# Side-chain swaps in a nanobody against a DUF5753 protein

The site on this DUF5753 domain-containing protein from Pseudomonadota poses a problem of mixed chemistry. Acidic and basic side chains lie close together across a helix, its following loop and neighboring strands, with aromatic rings among them. A binder must cover the nonpolar surface without leaving buried charges unpaired.

All structures and binding effects here are computed, not measured, and may be mistaken.

Target sequence: MIGELEAGRERLLSAPASRRLLSLLRQRLQSITRNIYIVRHIPEQYEELYDILVDGTTIVYVELPRDASSTEIVFEKSSVKEYLDAHRRMTKPDRRKLELALELAQQ

Starting nanobody: QVQLVETGGGSVQAGDSLTLSCAASERISSFRTLGWYRQVPGKEREPVAALWTPWRTTNYADSVEGRFTISRDNAKNTMYLRMSSLKPEDTAVYYCAASRVIRSSGEFDYWGQGTQVTVSS

Here is the predicted structure of the unmutated complex.
Amino acid sequence: MIGELEAGRERLLSAPASRRLLSLLRQRLQSITRNIYIVRHIPEQYEELYDILVDGTTIVYVELPRDASSTEIVFEKSSVKEYLDAHRRMTKPDRRKLELALELAQQ
Amino acid sequence: QVQLVETGGGSVQAGDSLTLSCAASERISSFRTLGWYRQVPGKEREPVAALWTPWRTTNYADSVEGRFTISRDNAKNTMYLRMSSLKPEDTAVYYCAASRVIRSSGEFDYWGQGTQVTVSS
Repeated sequence: MIGELEAGRERLLSAPASRRLLSLLRQRLQSITRNIYIVRHIPEQYEELYDILVDGTTIVYVELPRDASSTEIVFEKSSVKEYLDAHRRMTKPDRRKLELALELAQQ
Repeated sequence: QVQLVETGGGSVQAGDSLTLSCAASERISSFRTLGWYRQVPGKEREPVAALWTPWRTTNYADSVEGRFTISRDNAKNTMYLRMSSLKPEDTAVYYCAASRVIRSSGEFDYWGQGTQVTVSS
């Protein structure tokens, strides 16, 4: 699971398929470091949904339409505390992934 | 300014169902966090239900879990609290609340004026 988080970060930061997401994050966040982890990704019929831990303190929620011409992007920030409150019924695997990402973000 | 107005309160018997409505003066789809609270006289206001619209997740007080449901209808510009299997201890003034950003319970920006629910045994 640590390897999955680190591989996902490297794909986000460097893979051509993640370029739209990375560009959105750079536009909406004033700076991006390597302290960034995708903690949840849900492919929906017309869009990709992401929960992304940024700088160990902020969860960014993104809805990114697959149609690049769409302006229906959703971008919302929360603290980790707010995220946990909103996800009280998080599955055990999802919670472990978030906990590992938080541990990695402190390094 | 955002105004929230509760309706649907009243007096009912234990075991009955009741649905509270909360109409917003702005588009309810603009809020990221929606909630219901209640207050018994002489006690502090307590959370009942919350809805986080980005993830469509909900949270309920343990005392109402399985009996109450928070929802919204963007077309009607209204949020709801559907209450079933009502008990005398559910008697309180019920408030709706909202925030334009993601919030934890108790940190809402806008509050309604309240509606009384009374449950007789």

Numbering runs sequentially along each chain, without an antibody scheme. Every swap is in the nanobody, and each variant is compared with the working design, the best one up to that point.

## 1. T57S and I102Y

Together, T57S in CDR2 and I102Y in CDR3 are predicted to destabilize the complex greatly. In the starting design, Thr57 hydrogen-bonds to the backbone of target Ala86, and Ile102 rests against target Ser78. The variant has no reliable binding geometry. Serine keeps the hydroxyl but loses a methyl, while tyrosine adds bulk, and either could be responsible.

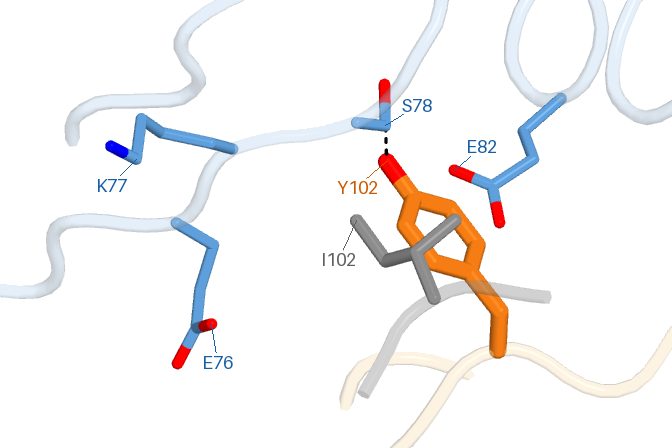
I102Y near target Glu76, Lys77, Ser78 and Glu82, with the old side chain gray, the new one orange and target residues blue. Dashes in these pictures mark polar contacts in a single prediction; only those that persist from model to model count as bonds in the text.

## 2. R103A, S104I and S105L

Predicted affinity is far lower with R103A, S104I and S105L in CDR3. Arg103 only grazes target Glu82, but Ser104 hydrogen-bonds to target Lys81 and the backbone of Ser105 to target Asp85. No dependable complex emerges, perhaps because three nonpolar replacements suit this charged helix poorly.

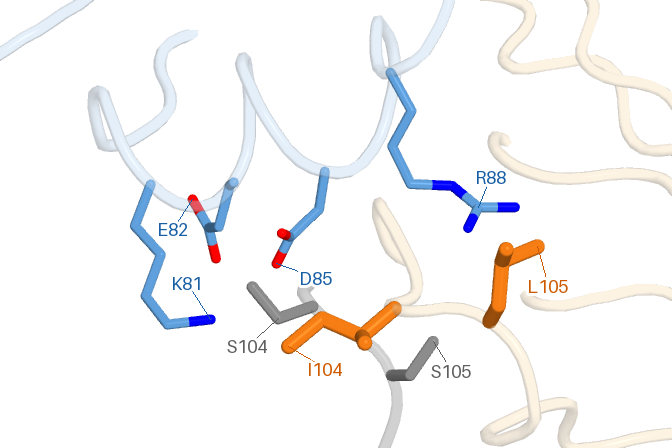
S104I and S105L beside target Lys81, Glu82, Asp85 and Arg88.

## 3. W55F

The CDR2 swap W55F is predicted to be deleterious. Trp55 lies against target Tyr61, Tyr83, Ala86 and His87 and hydrogen-bonds to target Asp51. Phenylalanine is smaller and lacks the indole NH, so it probably serves this pocket less well, although its placement is uncertain.

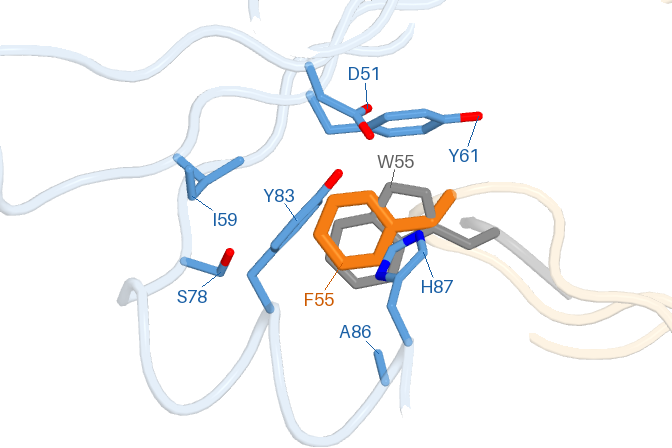
W55F among target Asp51, Tyr61, Tyr83, Ala86 and His87.

## 4. N59F, S105R and E107D

Combining N59F in CDR2 with S105R and E107D in CDR3 sharply reduces predicted binding. Asn59 lies along target Arg88 and hydrogen-bonds to it, a bond phenylalanine's side chain cannot make. Arginine adds bulk near target Asp85, and aspartate retains the negative charge that Glu107 holds near target Glu82. With the binding mode unresolved, the effects cannot be separated.

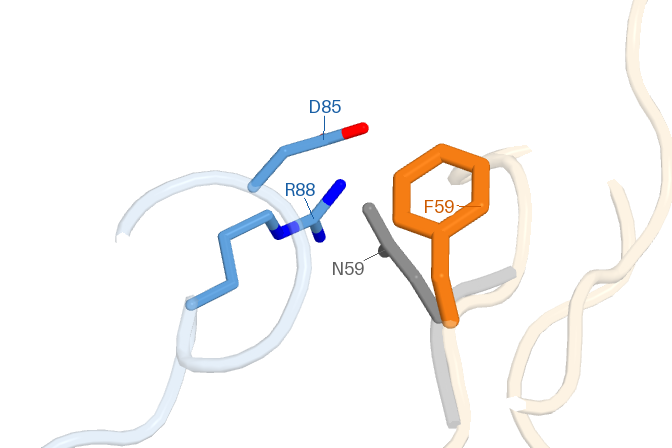
N59F, overlaid on the earlier pose, with target Asp85 and Arg88.

## 5. S104G and S105A

The variant carrying S104G and S105A ranks lower and has no clear docking position. Glycine cannot offer the hydroxyl of Ser104 to target Lys81 and may loosen CDR3. Ser105 bonds to target Asp85 through its backbone, which alanine could in principle preserve.

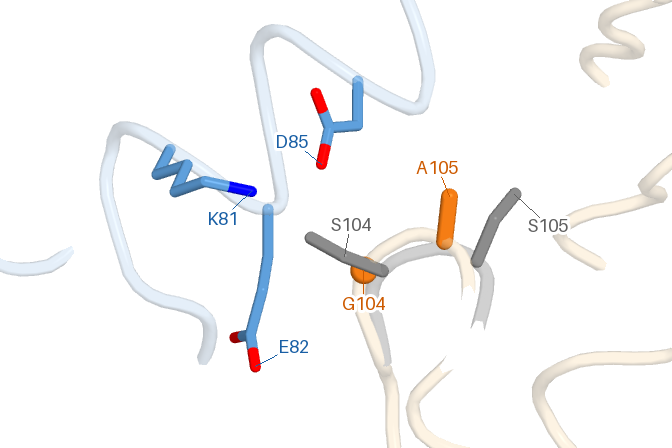
S104G and S105A next to target Lys81, Glu82 and Asp85.

## 6. R32P, W52A and S105T

Predicted binding is reduced by R32P, W52A and S105T, which span all three CDRs. Proline cannot reproduce the salt bridge from Arg32 to target Glu76, and alanine removes the ring with which Trp52 covers target Asp85 and Ala86. Threonine adds a branch near Asp85. Any of these may contribute, and the new arrangement is uncertain.

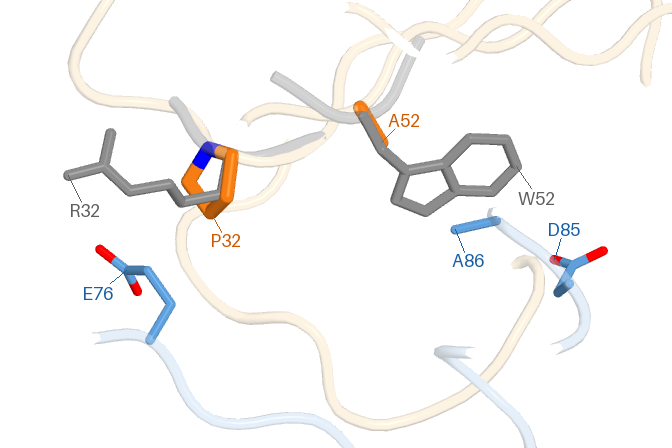
W52A and R32P, overlaid on the earlier pose, with target Glu76, Asp85 and Ala86.

## 7. R32H, P54K and R103N

With R32H, P54K and R103N, the design ranks far lower. Histidine is shorter than arginine and mostly neutral, making it a doubtful salt-bridge partner for target Glu76. Lysine puts a flexible, charged chain where Pro54 touches target Tyr61 and bonds to it through the backbone. Arg103 has little contact to lose. No trustworthy structure is available to test these explanations.

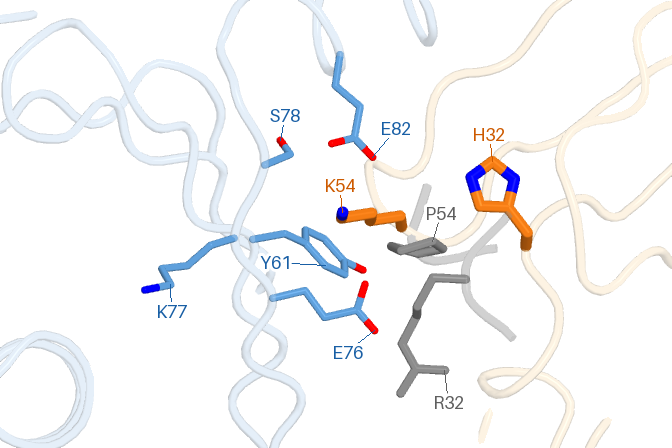
P54K and R32H with target Tyr61, Glu76, Ser78 and Glu82.

## 8. N59I and S105Q

The pair N59I and S105Q is predicted to destabilize the complex. Isoleucine removes the amide that bonds to target Arg88, while glutamine lengthens the side chain near target Asp85. The nanobody's placement is unclear. Both nonpolar replacements of Asn59 fare poorly, but each comes with other swaps.

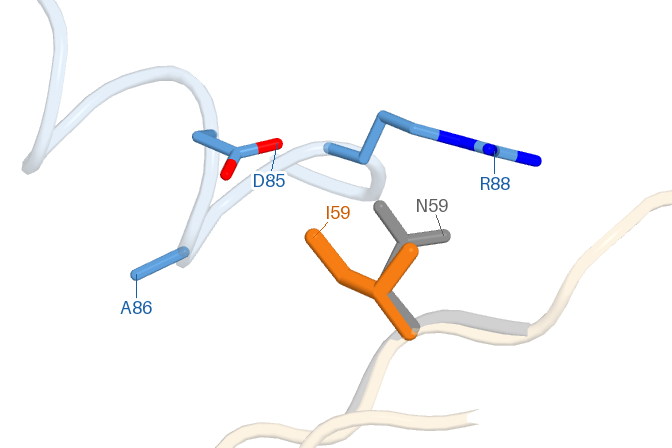
N59I, overlaid on the earlier pose, with target Asp85, Ala86 and Arg88.

## 9. R32K and F108L

Predicted affinity is higher with R32K in CDR1 and F108L in CDR3. The nanobody shifts, and Lys32 forms a salt bridge with target Glu82, whereas arginine paired with Glu76. Position 108 has no persistent target contact before or after, so any effect there is probably indirect.

Pro54 gains contact with target Glu76, Trp55 with Ser78, and Arg56 pairs with Glu47. In exchange, Trp52 leaves target Asp85, and the hydrogen bonds from Pro54 to Tyr61 and Trp55 to Asp51 disappear. Neither swap can be credited alone, and both enter the working design.

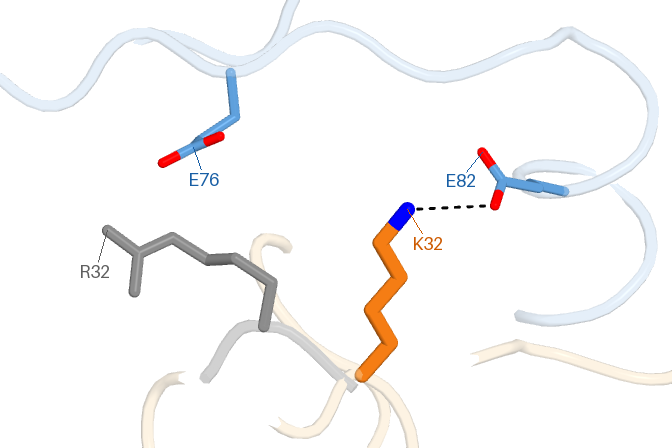
R32K with target Glu76 and Glu82.

## 10. S104F

On its own, S104F is predicted to be strongly deleterious. In the shifted working design, Ser104 merely brushes target Lys81, Asp85 and Arg88. The variant finds no convincing fit, suggesting that a large nonpolar ring is hard to accommodate among these charges.

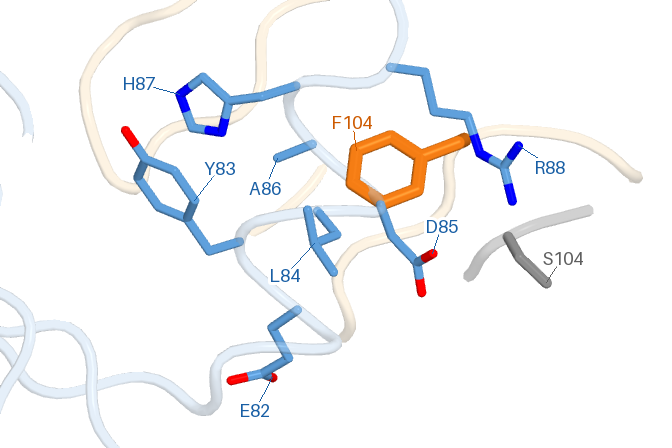
S104F, overlaid on the earlier pose, beside target residues Glu82 through Arg88.

## 11. T57R, I102L and S104L

The combination of T57R, I102L and S104L ranks lower. Thr57 now touches and hydrogen-bonds to target His87, whereas arginine only skims Ala86. Leu102 loses isoleucine's contacts with target Glu82, Asp85 and Ala86, and Leu104 finds no lasting partner.

The nanobody moves, bringing its Arg27 and Ser29 to target Glu72. That apparently does not repay the losses, which include the links from Lys32 to target Glu82, Trp52 to Ala86 and Asn59 to Arg89.

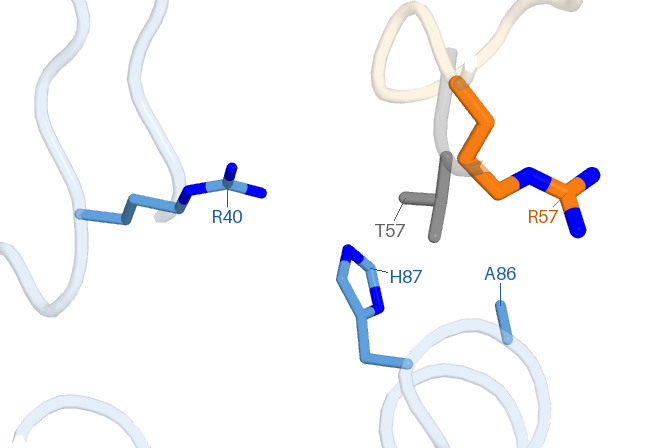
T57R near target Arg40, Ala86 and His87.

## 12. K32Y, T57Q and I102L

Predicted binding falls steeply with K32Y, T57Q and I102L. Tyrosine removes the charge that pairs with target Glu82, glutamine replaces the short threonine against target His87, and leucine moves the branch point of a side chain lying on the helix. The complex is too poorly defined to show which matters most.

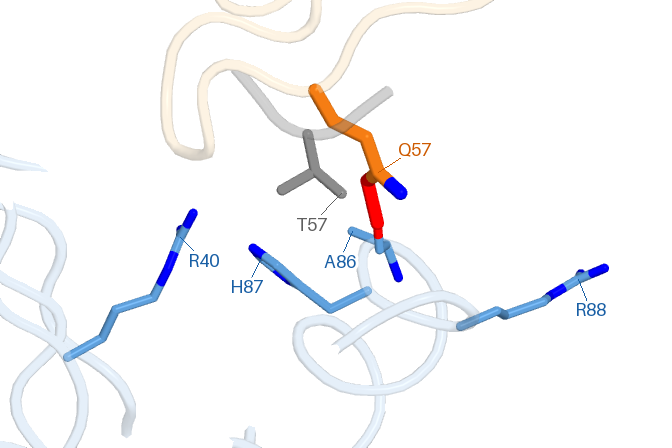
T57Q with target Arg40, Ala86, His87 and Arg88.

## 13. W52M and R56Y

The CDR2 swaps W52M and R56Y are predicted to destabilize the complex severely. Trp52 covers target Ala86, while Arg56 lies against target Leu49 and forms salt bridges with Glu47 and Glu63. Losing a broad ring and a complementary charge could explain why the variant has no settled orientation.

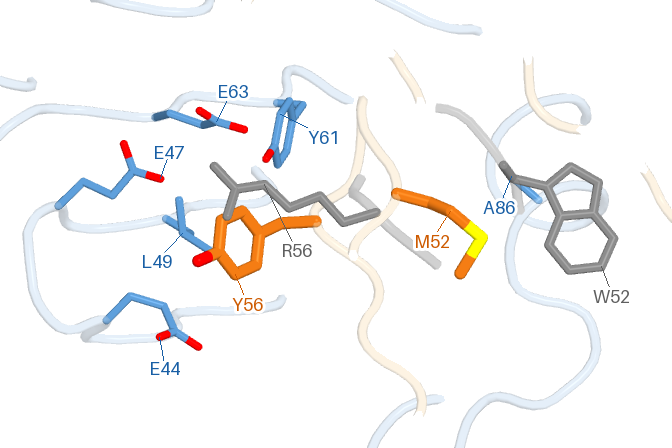
R56Y and W52M with target Glu47, Leu49, Glu63 and Ala86.

## 14. T33V, P54G and T57Y

A variant with T33V, P54G and T57Y ranks much lower. Thr33 in CDR1 makes no consistent target contact. Glycine removes the proline ring that meets target Tyr61 and Glu76, and tyrosine may crowd target His87 where threonine fits. These remain inferences, as the docking is unreliable.

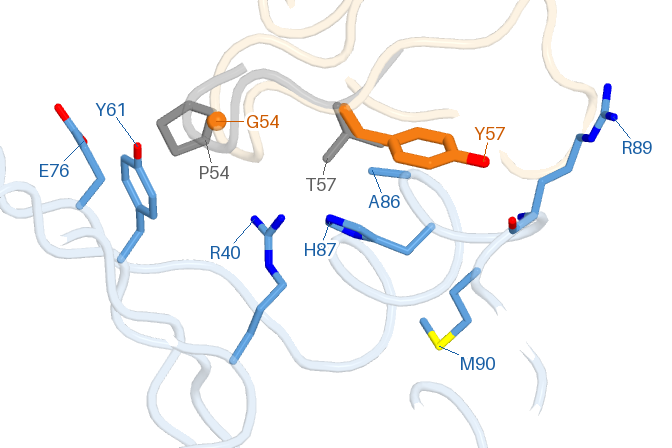
T57Y and P54G, overlaid on the earlier pose, with target Tyr61, Glu76, Ala86 and His87.

## 15. S104N

Predicted affinity is far higher with S104N. Where serine scarcely reaches the helix, asparagine lies against target Lys81 and Glu82 and hydrogen-bonds to the Lys81 backbone and to Asp85. Its amide seems to add reach while remaining polar enough for this surface.

The nanobody shifts again. Lys32 trades target Glu82 for Glu76, and Trp52 regains Asp85, while Pro54 leaves Glu76 and Trp55 leaves Ser78. S104N joins the working design.

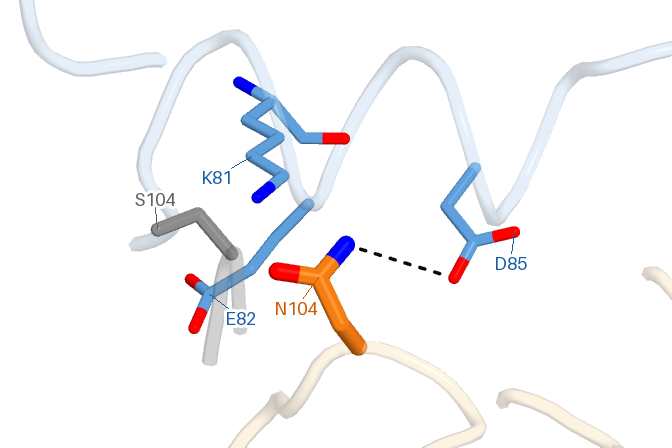
S104N with target Lys81, Glu82 and Asp85, the old binder overlaid on the new pose.

## 16. S105A

S105A is predicted to be neutral. Alanine gives up the side-chain hydrogen bond to target Asp85 but keeps the backbone one, and Pro54 regains its backbone bond to target Tyr61. The hydroxyl appears dispensable here, although the working design retains serine.

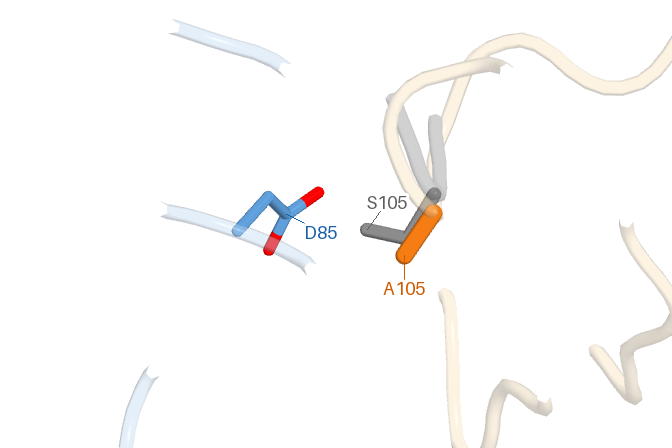
S105A beside target Asp85.

## 17. K32N

Predicted binding is greatly reduced by K32N. Lys32 rests against target Glu76 and forms a salt bridge with it. Asparagine is shorter and uncharged, and in this sequence context it seems unable to compensate, leaving the binding mode in doubt.

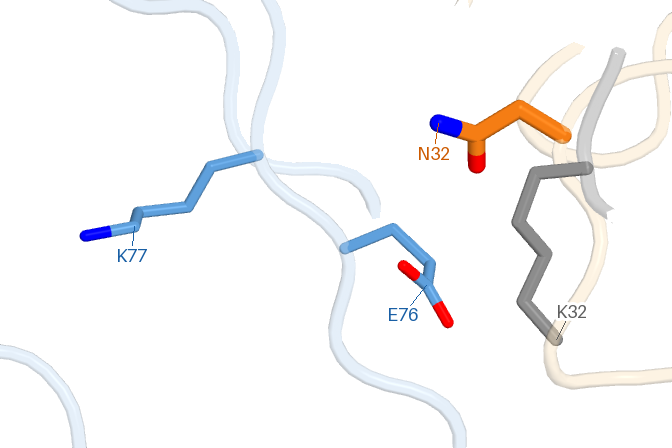
K32N near target Glu76 and Lys77.

## 18. K32N, P54V and S105A

Together, K32N, P54V and S105A are predicted to stabilize the complex. Asn32 stays against target Glu76, with a hydrogen bond replacing the salt bridge. Val54 preserves proline's contact with target Tyr61 and adds a backbone hydrogen bond to it. Ala105 keeps only the backbone bond to target Asp85.

Since K32N alone is strongly deleterious in the predictions and S105A alone is neutral, the gain appears to depend on context. Valine may seat CDR2 so that the shorter residue at 32 suffices, but P54V is never tested alone. All three swaps pass into the working design.

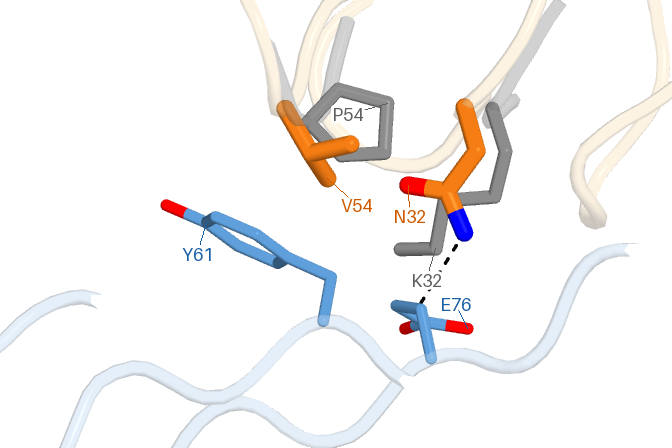
P54V and K32N with target Tyr61 and Glu76.

## 19. W52Y and N104A

The variant with W52Y and N104A ranks far lower. Tyr52 keeps tryptophan's contacts with target Asp85 and Ala86 and even hydrogen-bonds to Asp85. Ala104 touches Asp85 in place of Glu82, which is asparagine's partner in the working design. Nanobody Glu107 gains a salt bridge to target Lys81 but also approaches the like-charged Glu82. These contacts do not readily explain so large a drop, though both new side chains offer less surface.

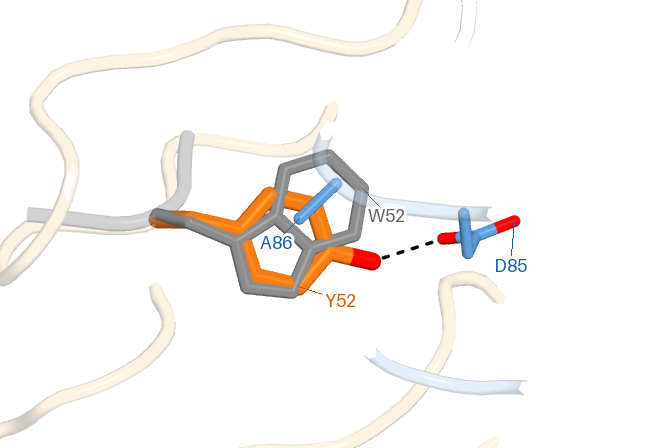
W52Y against target Asp85 and Ala86.

## What the target favors

The best design is variant 18, which carries R32N, P54V, S104N, S105A and F108L. It ranks far higher than the start, and its interface is predicted with confidence.

Final nanobody: QVQLVETGGGSVQAGDSLTLSCAASERISSFNTLGWYRQVPGKEREPVAALWTVWRTTNYADSVEGRFTISRDNAKNTMYLRMSSLKPEDTAVYYCAASRVIRNAGELDYWGQGTQVTVSS

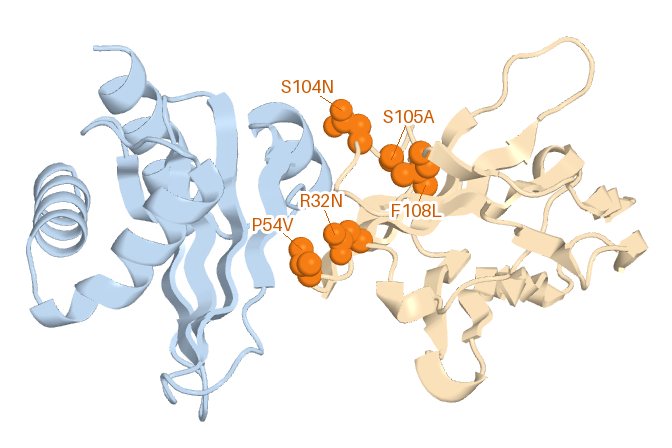
The final complex, with the target pale blue, the binder pale orange and side chains that differ from the start as orange spheres.

The predictions favor an aromatic core in CDR2. Trp55 occupies the pocket formed by target Tyr61, Tyr83, Ala86 and His87 and bonds to Asp51, and phenylalanine is a poorer substitute. Trp52 covers target Asp85 and Ala86, while compact, nonpolar Val54 meets Tyr61.

Around this core, they favor short polar groups and matched charges. Thr57 bonds to the backbone of target Ala86, and Asn59 to Asp85 and Arg88. In the framework, the backbone of Tyr60 and the carboxylate of Asp62 engage target Arg88, and Glu65 pairs with Arg89, although these framework positions are never varied. Position 32 suits a hydrogen-bond donor facing target Glu76, either lysine or, in the company of Val54 and Ala105, asparagine.

In CDR3, Ile102 rests on target Ser78 and Asn104 on Glu82. Asparagine at 104 gives the clearest predicted gain from a single swap. Position 105 reaches target Asp85 through its backbone, so serine or alanine serves.

The predictions argue against shrinking Trp55, placing a bulky nonpolar group at 104, or introducing Asn32 alone. Replacing Trp52, Thr57, Asn59 or Ile102, or enlarging residue 105, also looks unfavorable, though that evidence comes only from combined swaps.